Nanobody design against an Agromyces glycosyltransferase

The target is D-inositol 3-phosphate glycosyltransferase from Agromyces, possibly just one domain of it. The site combines helices and loops, with exposed backbone and leucines among charged side chains.

Target sequence: MSVRAIQDRETWKGRLSEQEEDVLAELPSAFILGASRFVRYKKLEEAIRVGEAARMPVVIAGAGPDGQYLRQAAASGSVKVRFIDAPSDAMLYALYEHADVFVFAAVEDFGIMPVEAMAAGTPVIVNSIGGAREPVERIGGGAVLRGSTDNDIRRALKEALSADRDSMRVGAQAFDAEEFDSSILRWKEESIA

Starting nanobody (VHH, 122 residues): DVQLVESGGGSVQAGGSLRLSCAASGRLSINGIMAWFRQAPGKEREFVVAIRMLLEKTSYADSVKGRFTISVDNAKDTVYLQMNSLKPEDTAVYYCAAKEYSPRVPEPYKYWGLGTQVTVSS

Here is the predicted structure of the unmutated complex.
Amino acid sequence: MSVRAIQDRETWKGRLSEQEEDVLAELPSAFILGASRFVRYKKLEEAIRVGEAARMPVVIAGAGPDGQYLRQAAASGSVKVRFIDAPSDAMLYALYEHADVFVFAAVEDFGIMPVEAMAAGTPVIVNSIGGAREPVERIGGGAVLRGSTDNDIRRALKEALSADRDSMRVGAQAFDAEEFDSSILRWKEESIA
Amino acid sequence: DVQLVESGGGSVQAGGSLRLSCAASGRLSINGIMAWFRQAPGKEREFVVAIRMLLEKTSYADSVKGRFTISVDNAKDTVYLQMNSLKPEDTAVYYCAAKEYSPRVPEPYKYWGLGTQVTVSS
Repeated sequence: MSVRAIQDRETWKGRLSEQEEDVLAELPSAFILGASRFVRYKKLEEAIRVGEAARMPVVIAGAGPDGQYLRQAAASGSVKVRFIDAPSDAMLYALYEHADVFVFAAVEDFGIMPVEAMAAGTPVIVNSIGGAREPVERIGGGAVLRGSTDNDIRRALKEALSADRDSMRVGAQAFDAEEFDSSILRWKEESIA
Repeated sequence: DVQLVESGGGSVQAGGSLRLSCAASGRLSINGIMAWFRQAPGKEREFVVAIRMLLEKTSYADSVKGRFTISVDNAKDTVYLQMNSLKPEDTAVYYCAAKEYSPRVPEPYKYWGLGTQVTVSS
């Protein structure tokens, strides 16, 4: 997890290829982002579902065996979906920064990618179950998805889009890899004192 | 595409009230902005009020603050402009406008209604 790398915008912007810059320029001015490996348990189709409820275009970034499944889900939906295959780190950071909301519905022990998005100043929507919820609540950079109806999704969007982008950039710094390890040790010592 | 249809215009005497509606059809995002502009004869089109629909955040021109109230019915994709304490200088064609919201890329208002006449007599 590389909060400093994401916040060092001059460095990663300099690593964008001309082709990657052209793709970014083609993206809609407002979009929902889903990004991860394309595997079933990452639930990337939930980003498409959020876009449908919001009537917003969607960008899906990554690679993996579920690529055709996701493309079929996108084709049967009501919103435009752009796929970006195997993005570079710089392209991923740019996608975080450009997106209106990052959707990460995977159930995992810790949500590294939600923290990365918040470090770029982009609010997140995460599953109510699993470890991604904790950094979202501590930072105040997003919302949890509490149900599957359009109203449930729109409520999560309203909460996420209300978050202060500058505050979430700062709050994400506590989760940098070096700061995270030091914070865990210090927290244990403070809990004993 | 998004189409905007205004209604509710008419004639009233000074001090009266009118309520305008603008229904949006098509694929305007729920995070979009809808606004009212007006144009009096011989004058340039001027901003009246905007609302960021999902968050219901509003911004009013100083000349209408306290007299006009915008609201939204997100289930119908419709905004309303309640105009109270109307003055002769509020006489104008009122246009509904819409755009997508982006904090990153400023967007001009892309969609415009045909307008509805408001006439306030002394």

All structures and binding outcomes here are computed, and none has been checked by experiment.

In round 1, swapping in p.Asn31Asp is predicted to leave the nanobody about as good a binder. Either side chain at this CDR1 position rests against target Leu161, but aspartate brings a negative charge near target Asp100. Binder Arg104 also loses a hydrogen bond to target His98. The starting design remains the running best.

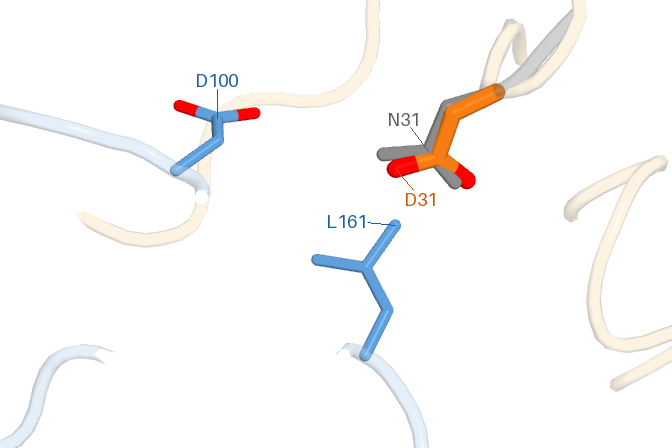
The p.Asn31Asp replacement beside target Asp100 and Leu161, with the old side chain gray, the new one orange and target residues blue. These views use one predicted model apiece and draw its polar contacts as dashes; the text goes by what most predictions agree on, which may be fewer bonds.

In the round 2 variant, p.Ser29Lys/p.Ser102Phe, predicted recognition of the target is far poorer. Binder Ser29 in CDR1 only grazes target Ala54, Arg55 and Met56, while Ser102 in CDR3 lies against target Ser29 and hydrogen bonds to its backbone. Phenylalanine cannot supply that hydroxyl, and both replacements add bulk, but without a reliable pose neither can be singled out.

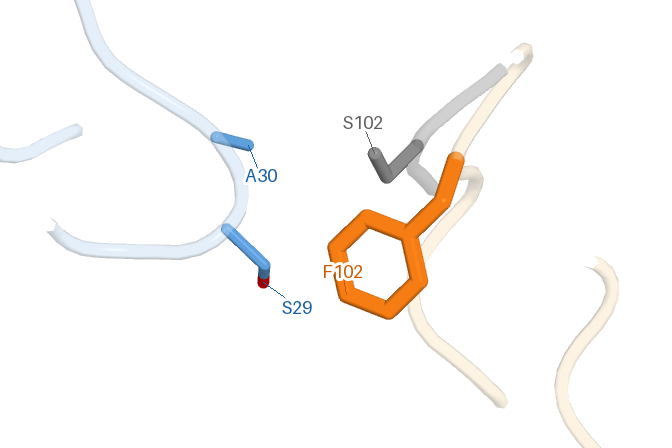
The p.Ser102Phe replacement with target Ser29 and Ala30.

Round 3 tries p.Arg104Ser, and predicted affinity falls below that of the running best. The CDR3 arginine lies against target His98 and hydrogen bonds to it and to the backbone of target Ser29. Serine hardly reaches either residue, so it is probably too short.

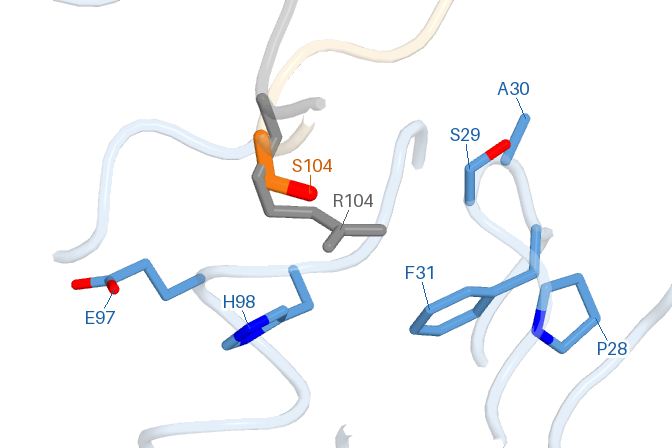
The p.Arg104Ser replacement with target Pro28 to Phe31, Glu97 and His98.

With p.Asn31Asp/p.Glu100Lys/p.Pro103Arg in round 4, the running best is predicted to be outperformed. In CDR3, Glu100 has no stable partner, whereas Lys100 hydrogen bonds to target Ser29. Pro103 merely brushes target Arg165, while Arg103 lies against it despite their like charges and hydrogen bonds to the backbone of target Glu97 and Ala99. Binder Asp31 behaves as before, and Glu56 in CDR2 gains a salt bridge to target Lys158. Since p.Asn31Asp alone is neutral, the CDR3 changes are the likelier source of the gain. All three carry forward.

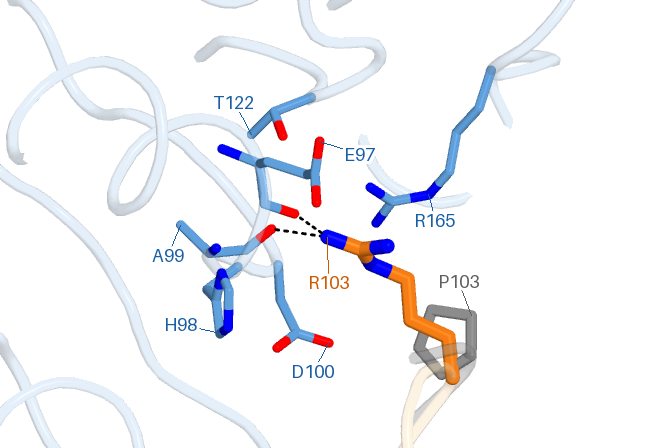
The p.Pro103Arg replacement with target Glu97 to Asp100, Thr122 and Arg165.

Introducing p.Ile30Gln/p.Asp31Trp/p.Arg52Gly in round 5 is expected to make a far weaker binder. Ile30 in CDR1 pairs its backbone with target Ala54 and nestles against that residue and Arg154. Binder Asp31 contacts target Leu161, which Arg52 in CDR2 just skims. The variant cannot be placed reliably, so added polarity, crowding and a looser CDR2 are only possible explanations.

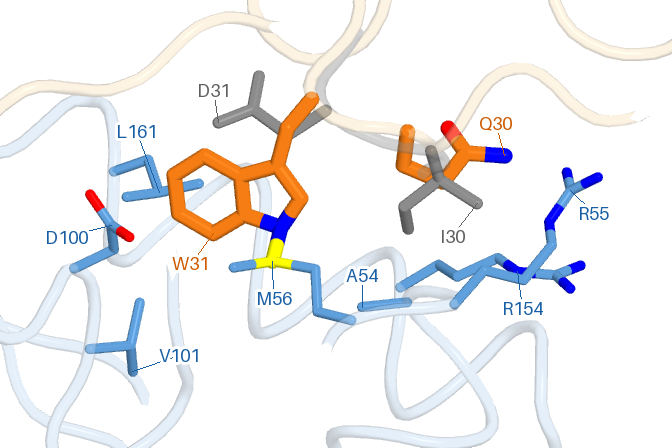
The p.Ile30Gln/p.Asp31Trp replacements with target residues including Ala54, Asp100, Arg154 and Leu161.

In the p.Ser29Arg variant of round 6, modelled recognition is much poorer. Where serine makes only glancing contact, arginine leans on target Met56 and Pro57. Over in CDR2, however, Leu54 leaves target Leu157 and Glu56 loses its salt bridge to target Lys158. Accommodating the long side chain may shift the whole nanobody.

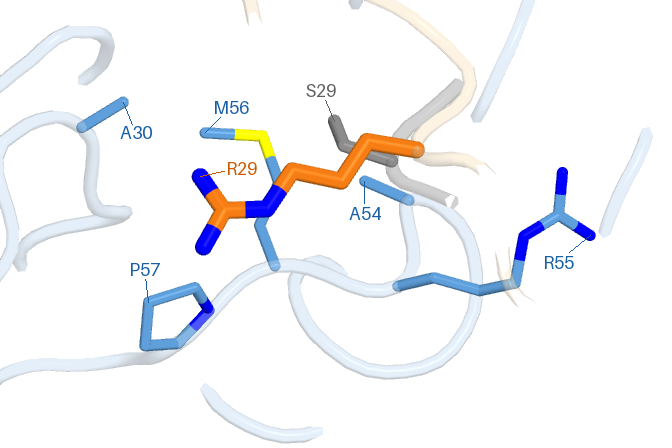
The p.Ser29Arg replacement with target Ala30 and Ala54 to Pro57.

For p.Arg52Lys/p.Leu55Arg/p.Ser102Asn in round 7, computed affinity drops sharply against the running best. Leu55 in CDR2 sits against target Lys158 and Leu161, so arginine would trade a hydrophobic contact for a positive charge beside a lysine. Binder Ser102's bond to target Ser29 is also at risk, while Arg52 has little contact to lose. No dependable pose emerges to separate these effects.

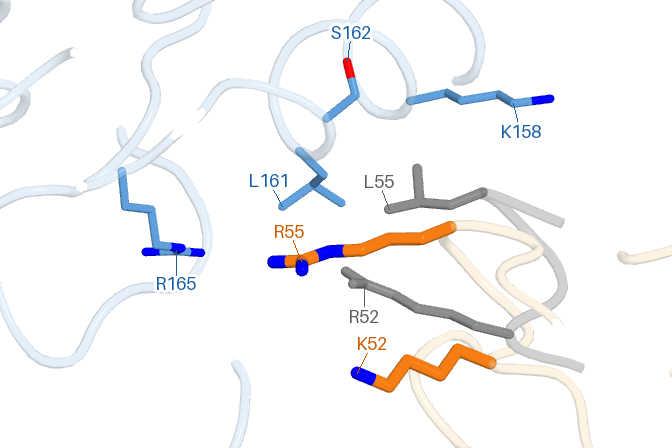
The p.Arg52Lys/p.Leu55Arg replacements with target Lys158, Leu161, Ser162 and Arg165.

Against p.Arg52Met/p.Leu54Glu/p.Leu55Tyr in round 8, the running best is predicted to be much the better binder. With the CDR2 leucines that cover target Leu157, Lys158 and Leu161 gone, the nanobody docks differently. Its Met52 meets target Phe110, Ile184 and Leu185, its Glu54 forms salt bridges with target Arg37 and Lys42, and its Tyr55 hydrogen bonds to target Lys42 and Glu108. These attractive-looking contacts evidently do not make up for leaving the original site.

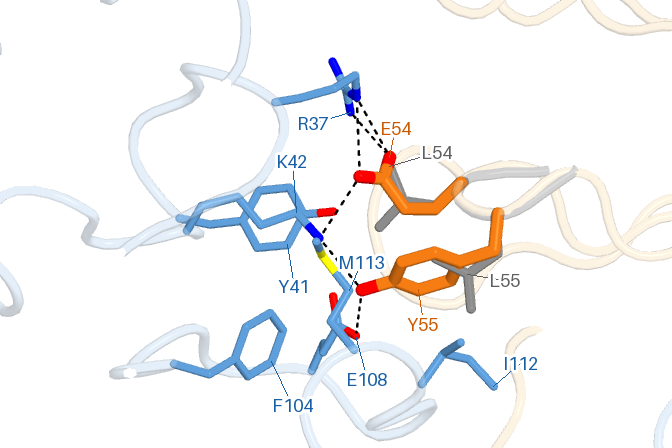
The p.Leu54Glu/p.Leu55Tyr replacements, with the old binder laid onto the new pose, near target Arg37, Lys42, Glu108, Ile112 and Met113.

Swapping in p.Ile30Gly/p.Leu55Phe/p.Arg103Thr in round 9 is predicted to weaken binding greatly. Glycine removes the side chain facing target Ala54 and Arg154, phenylalanine adds bulk by target Leu161, and threonine probably cannot reach the backbone of target Glu97 and Ala99. Any of these could matter, and the variant has no trustworthy pose.

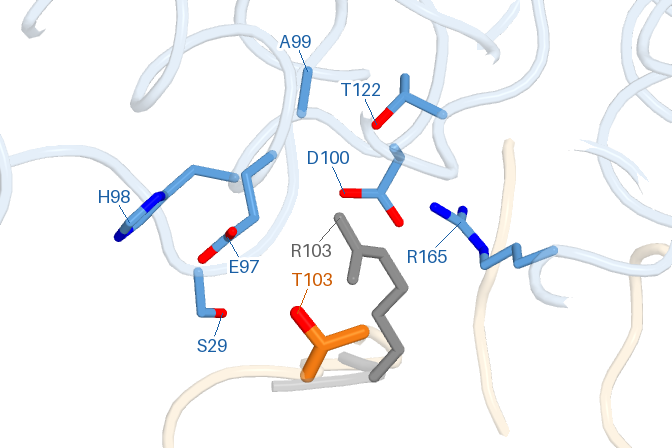
The p.Arg103Thr replacement, with the variant laid onto the earlier design's pose, near target Glu97, Ala99 and Arg165.

In round 10's p.Ile30Thr variant, predicted recognition is far poorer. Threonine keeps the backbone pairing with target Ala54 and the contacts with Ala54 and Arg154, and even adds a hydrogen bond to the Ala54 backbone. The contacts do not explain the drop, though burying a hydroxyl in place of hydrocarbon may be costly.

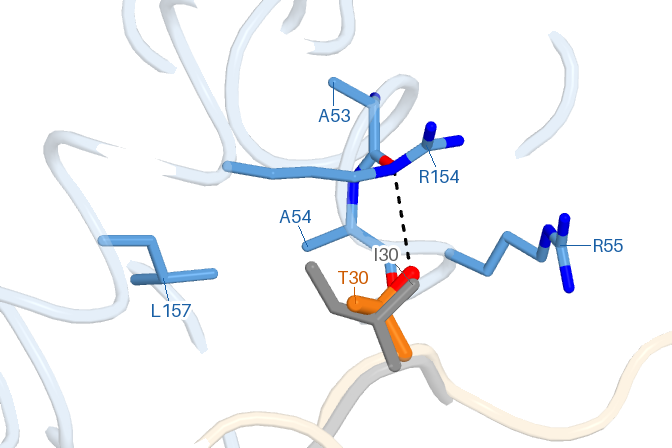
The p.Ile30Thr replacement with target Ala53 to Arg55, Arg154 and Leu157.

Round 11 brings p.Arg27Tyr, and predicted affinity stays about level. Arg27 in CDR1 lies against the like-charged target Arg55. Tyrosine keeps that contact, removes the charge and hydrogen bonds to the same residue's backbone. The tidier chemistry brings no clear gain, and Arg27 stays.

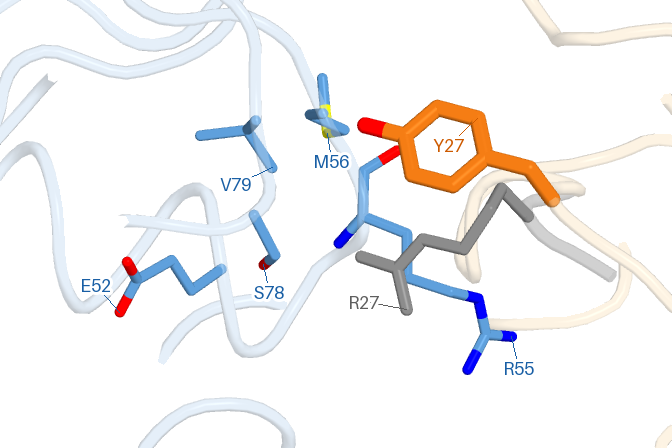
The p.Arg27Tyr replacement with target Glu52, Arg55, Met56, Ser78 and Val79.

When p.Arg103Ser goes in at round 12, the running best is expected to be by far the better binder. Serine lacks the length to lie along target Arg165 and donate hydrogen bonds to the backbone of target Glu97 and Ala99, and no convincing pose remains. This lone replacement suggests that the running best depends heavily on Arg103.

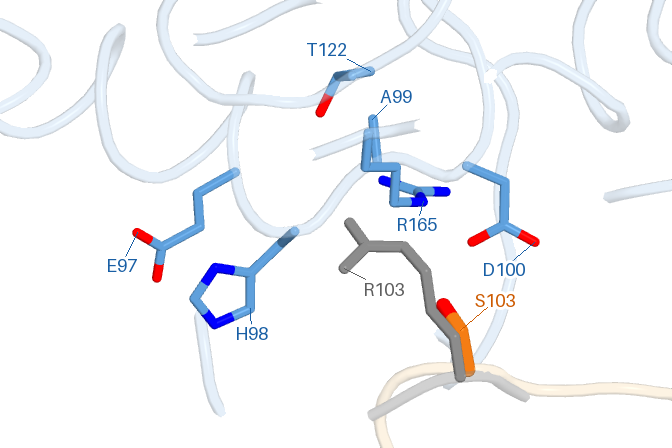
The p.Arg103Ser replacement with target Glu97 to Asp100, Thr122 and Arg165.

Putting in p.Ser29Val/p.Leu54Phe/p.Ser102Asp in round 13 gives a much weaker predicted binder. Val29 scarcely meets the target, while Phe54 extends the leucine's contacts to target Arg154 and Leu161. Binder Asp102 still hydrogen bonds to target Ser29 but gives up the snug fit and the backbone bond. Binder Leu28 and Glu107 also lose their hydrogen bonds to target Arg55 and Ser29, respectively. The damage cannot be assigned to one replacement.

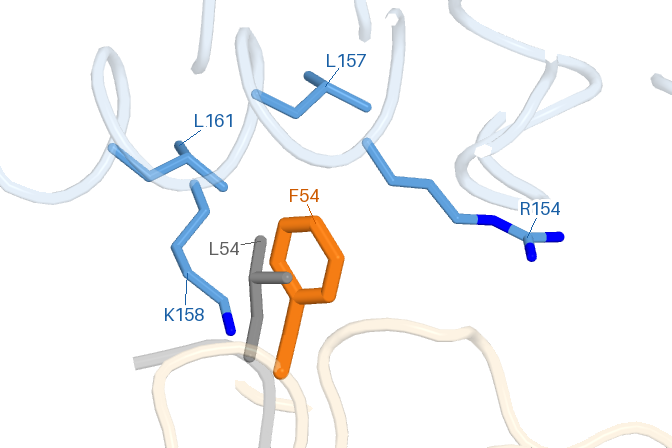
The p.Leu54Phe replacement with target Arg154, Leu157, Lys158 and Leu161.

In the p.Ser29Thr variant of round 14, modelled recognition is essentially unchanged. Threonine turns serine's light touch into a hydrogen bond with the backbone of target Ala54. There seems to be room for the extra methyl group, but the replacement is not carried forward.

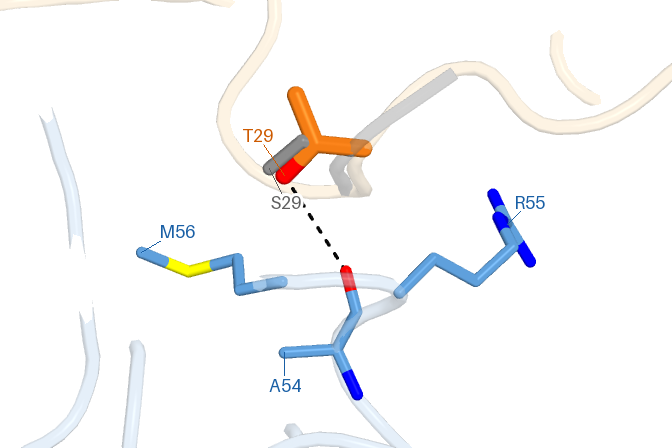
The p.Ser29Thr replacement with target Ala54, Arg55 and Met56.

For p.Ser29Pro/p.Ile30Val in round 15, computed affinity improves over the running best. Proline grazes the target as serine does, and valine preserves isoleucine's contacts with target Ala54 and Arg154. Binder Asp31 is no longer close to target Asp100, but that also happens in rounds 10, 11 and 13 without benefit. Proline may stiffen CDR1 in a useful shape, although the contacts do not settle the cause. Both replacements are kept.

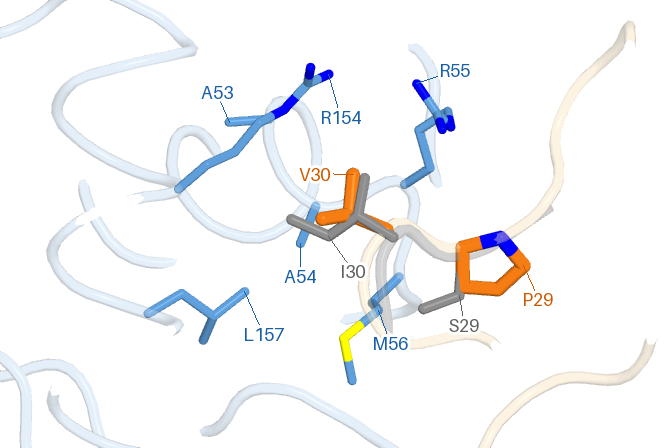
The p.Ser29Pro/p.Ile30Val replacements with target Ala53 to Met56, Arg154 and Leu157.

With p.Pro106Lys in round 16, the running best is predicted to be surpassed. Neither residue at this CDR3 position makes lasting contact with the target, so the contacts offer no explanation. A change in loop flexibility or overall charge is possible. Lys106 carries forward.

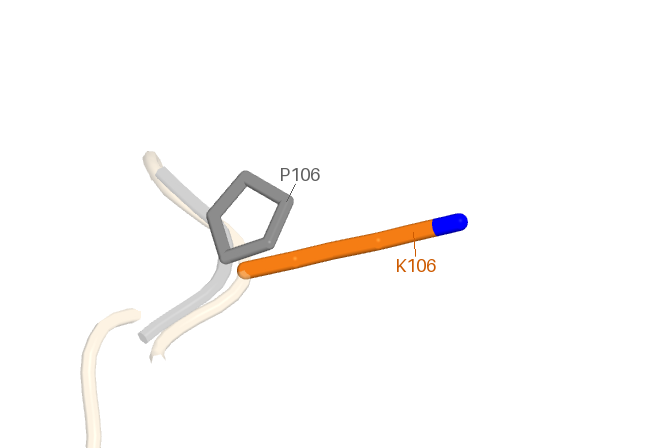
The p.Pro106Lys replacement, with no target residue close enough to draw.

Swapping in p.Pro29Ala/p.Arg52Tyr/p.Arg104His in round 17 is expected to leave a far weaker binder. Binder Pro29 and Arg52 touch the target only lightly, whereas Arg104 lies against target His98 and hydrogen bonds to it, which the shorter histidine may not manage. With no reliable pose, the cause stays open and the variant is dropped.

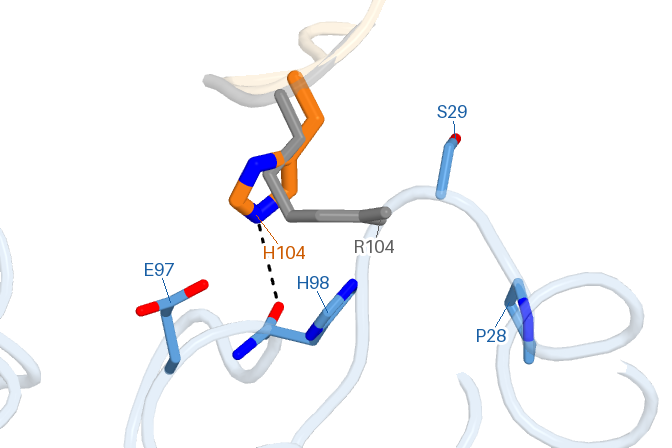
The p.Arg104His replacement with target Pro28, Ser29, Glu97 and His98.

The best design overall comes from round 16 and carries p.Ser29Pro/p.Ile30Val/p.Asn31Asp/p.Glu100Lys/p.Pro103Arg/p.Pro106Lys. It is predicted to bind far better than the start, with a confidently modelled interface.

Final sequence: DVQLVESGGGSVQAGGSLRLSCAASGRLPVDGIMAWFRQAPGKEREFVVAIRMLLEKTSYADSVKGRFTISVDNAKDTVYLQMNSLKPEDTAVYYCAAKKYSRRVKEPYKYWGLGTQVTVSS

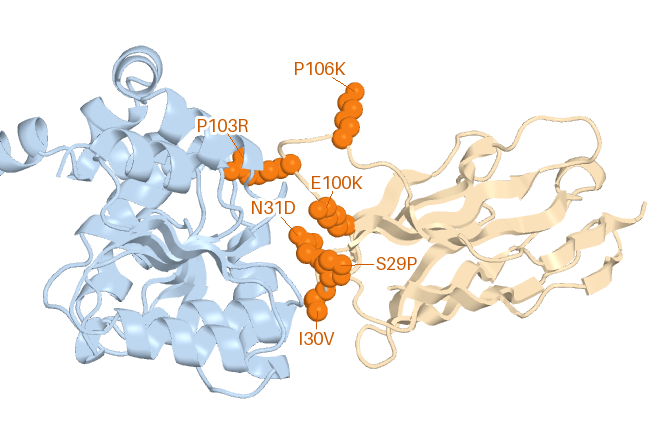
The final complex, with the target pale blue, the binder pale orange and side chains that differ from the start as orange spheres.

For this target, the predictions favor a CDR1 whose backbone at Leu28 and position 30 hydrogen bonds to target Arg55 and Ala54, with valine or isoleucine at 30 and a compact residue at 29. In CDR2, they favor keeping Leu54 and Leu55 against the target helix bearing Leu157, Lys158 and Leu161, though neither leucine is tested alone. Binder Glu56 and framework Asp77 add salt bridges to target Lys158 and Arg55, respectively. In CDR3, they favor long hydrogen-bonding arginines at 103 and 104 for target Glu97 to Ala99. Binder Lys100, Ser102, Val105 and Glu107 gather around target Ser29, and lysine is preferred to proline at 106.

The predictions argue against arginine at binder position 29, polar threonine at 30 and shortening either CDR3 arginine to serine. Less certainly, they also disfavor charges in place of the CDR2 leucines and larger residues at 102. An added hydrogen bond alone is a poor reason to expect tighter binding here.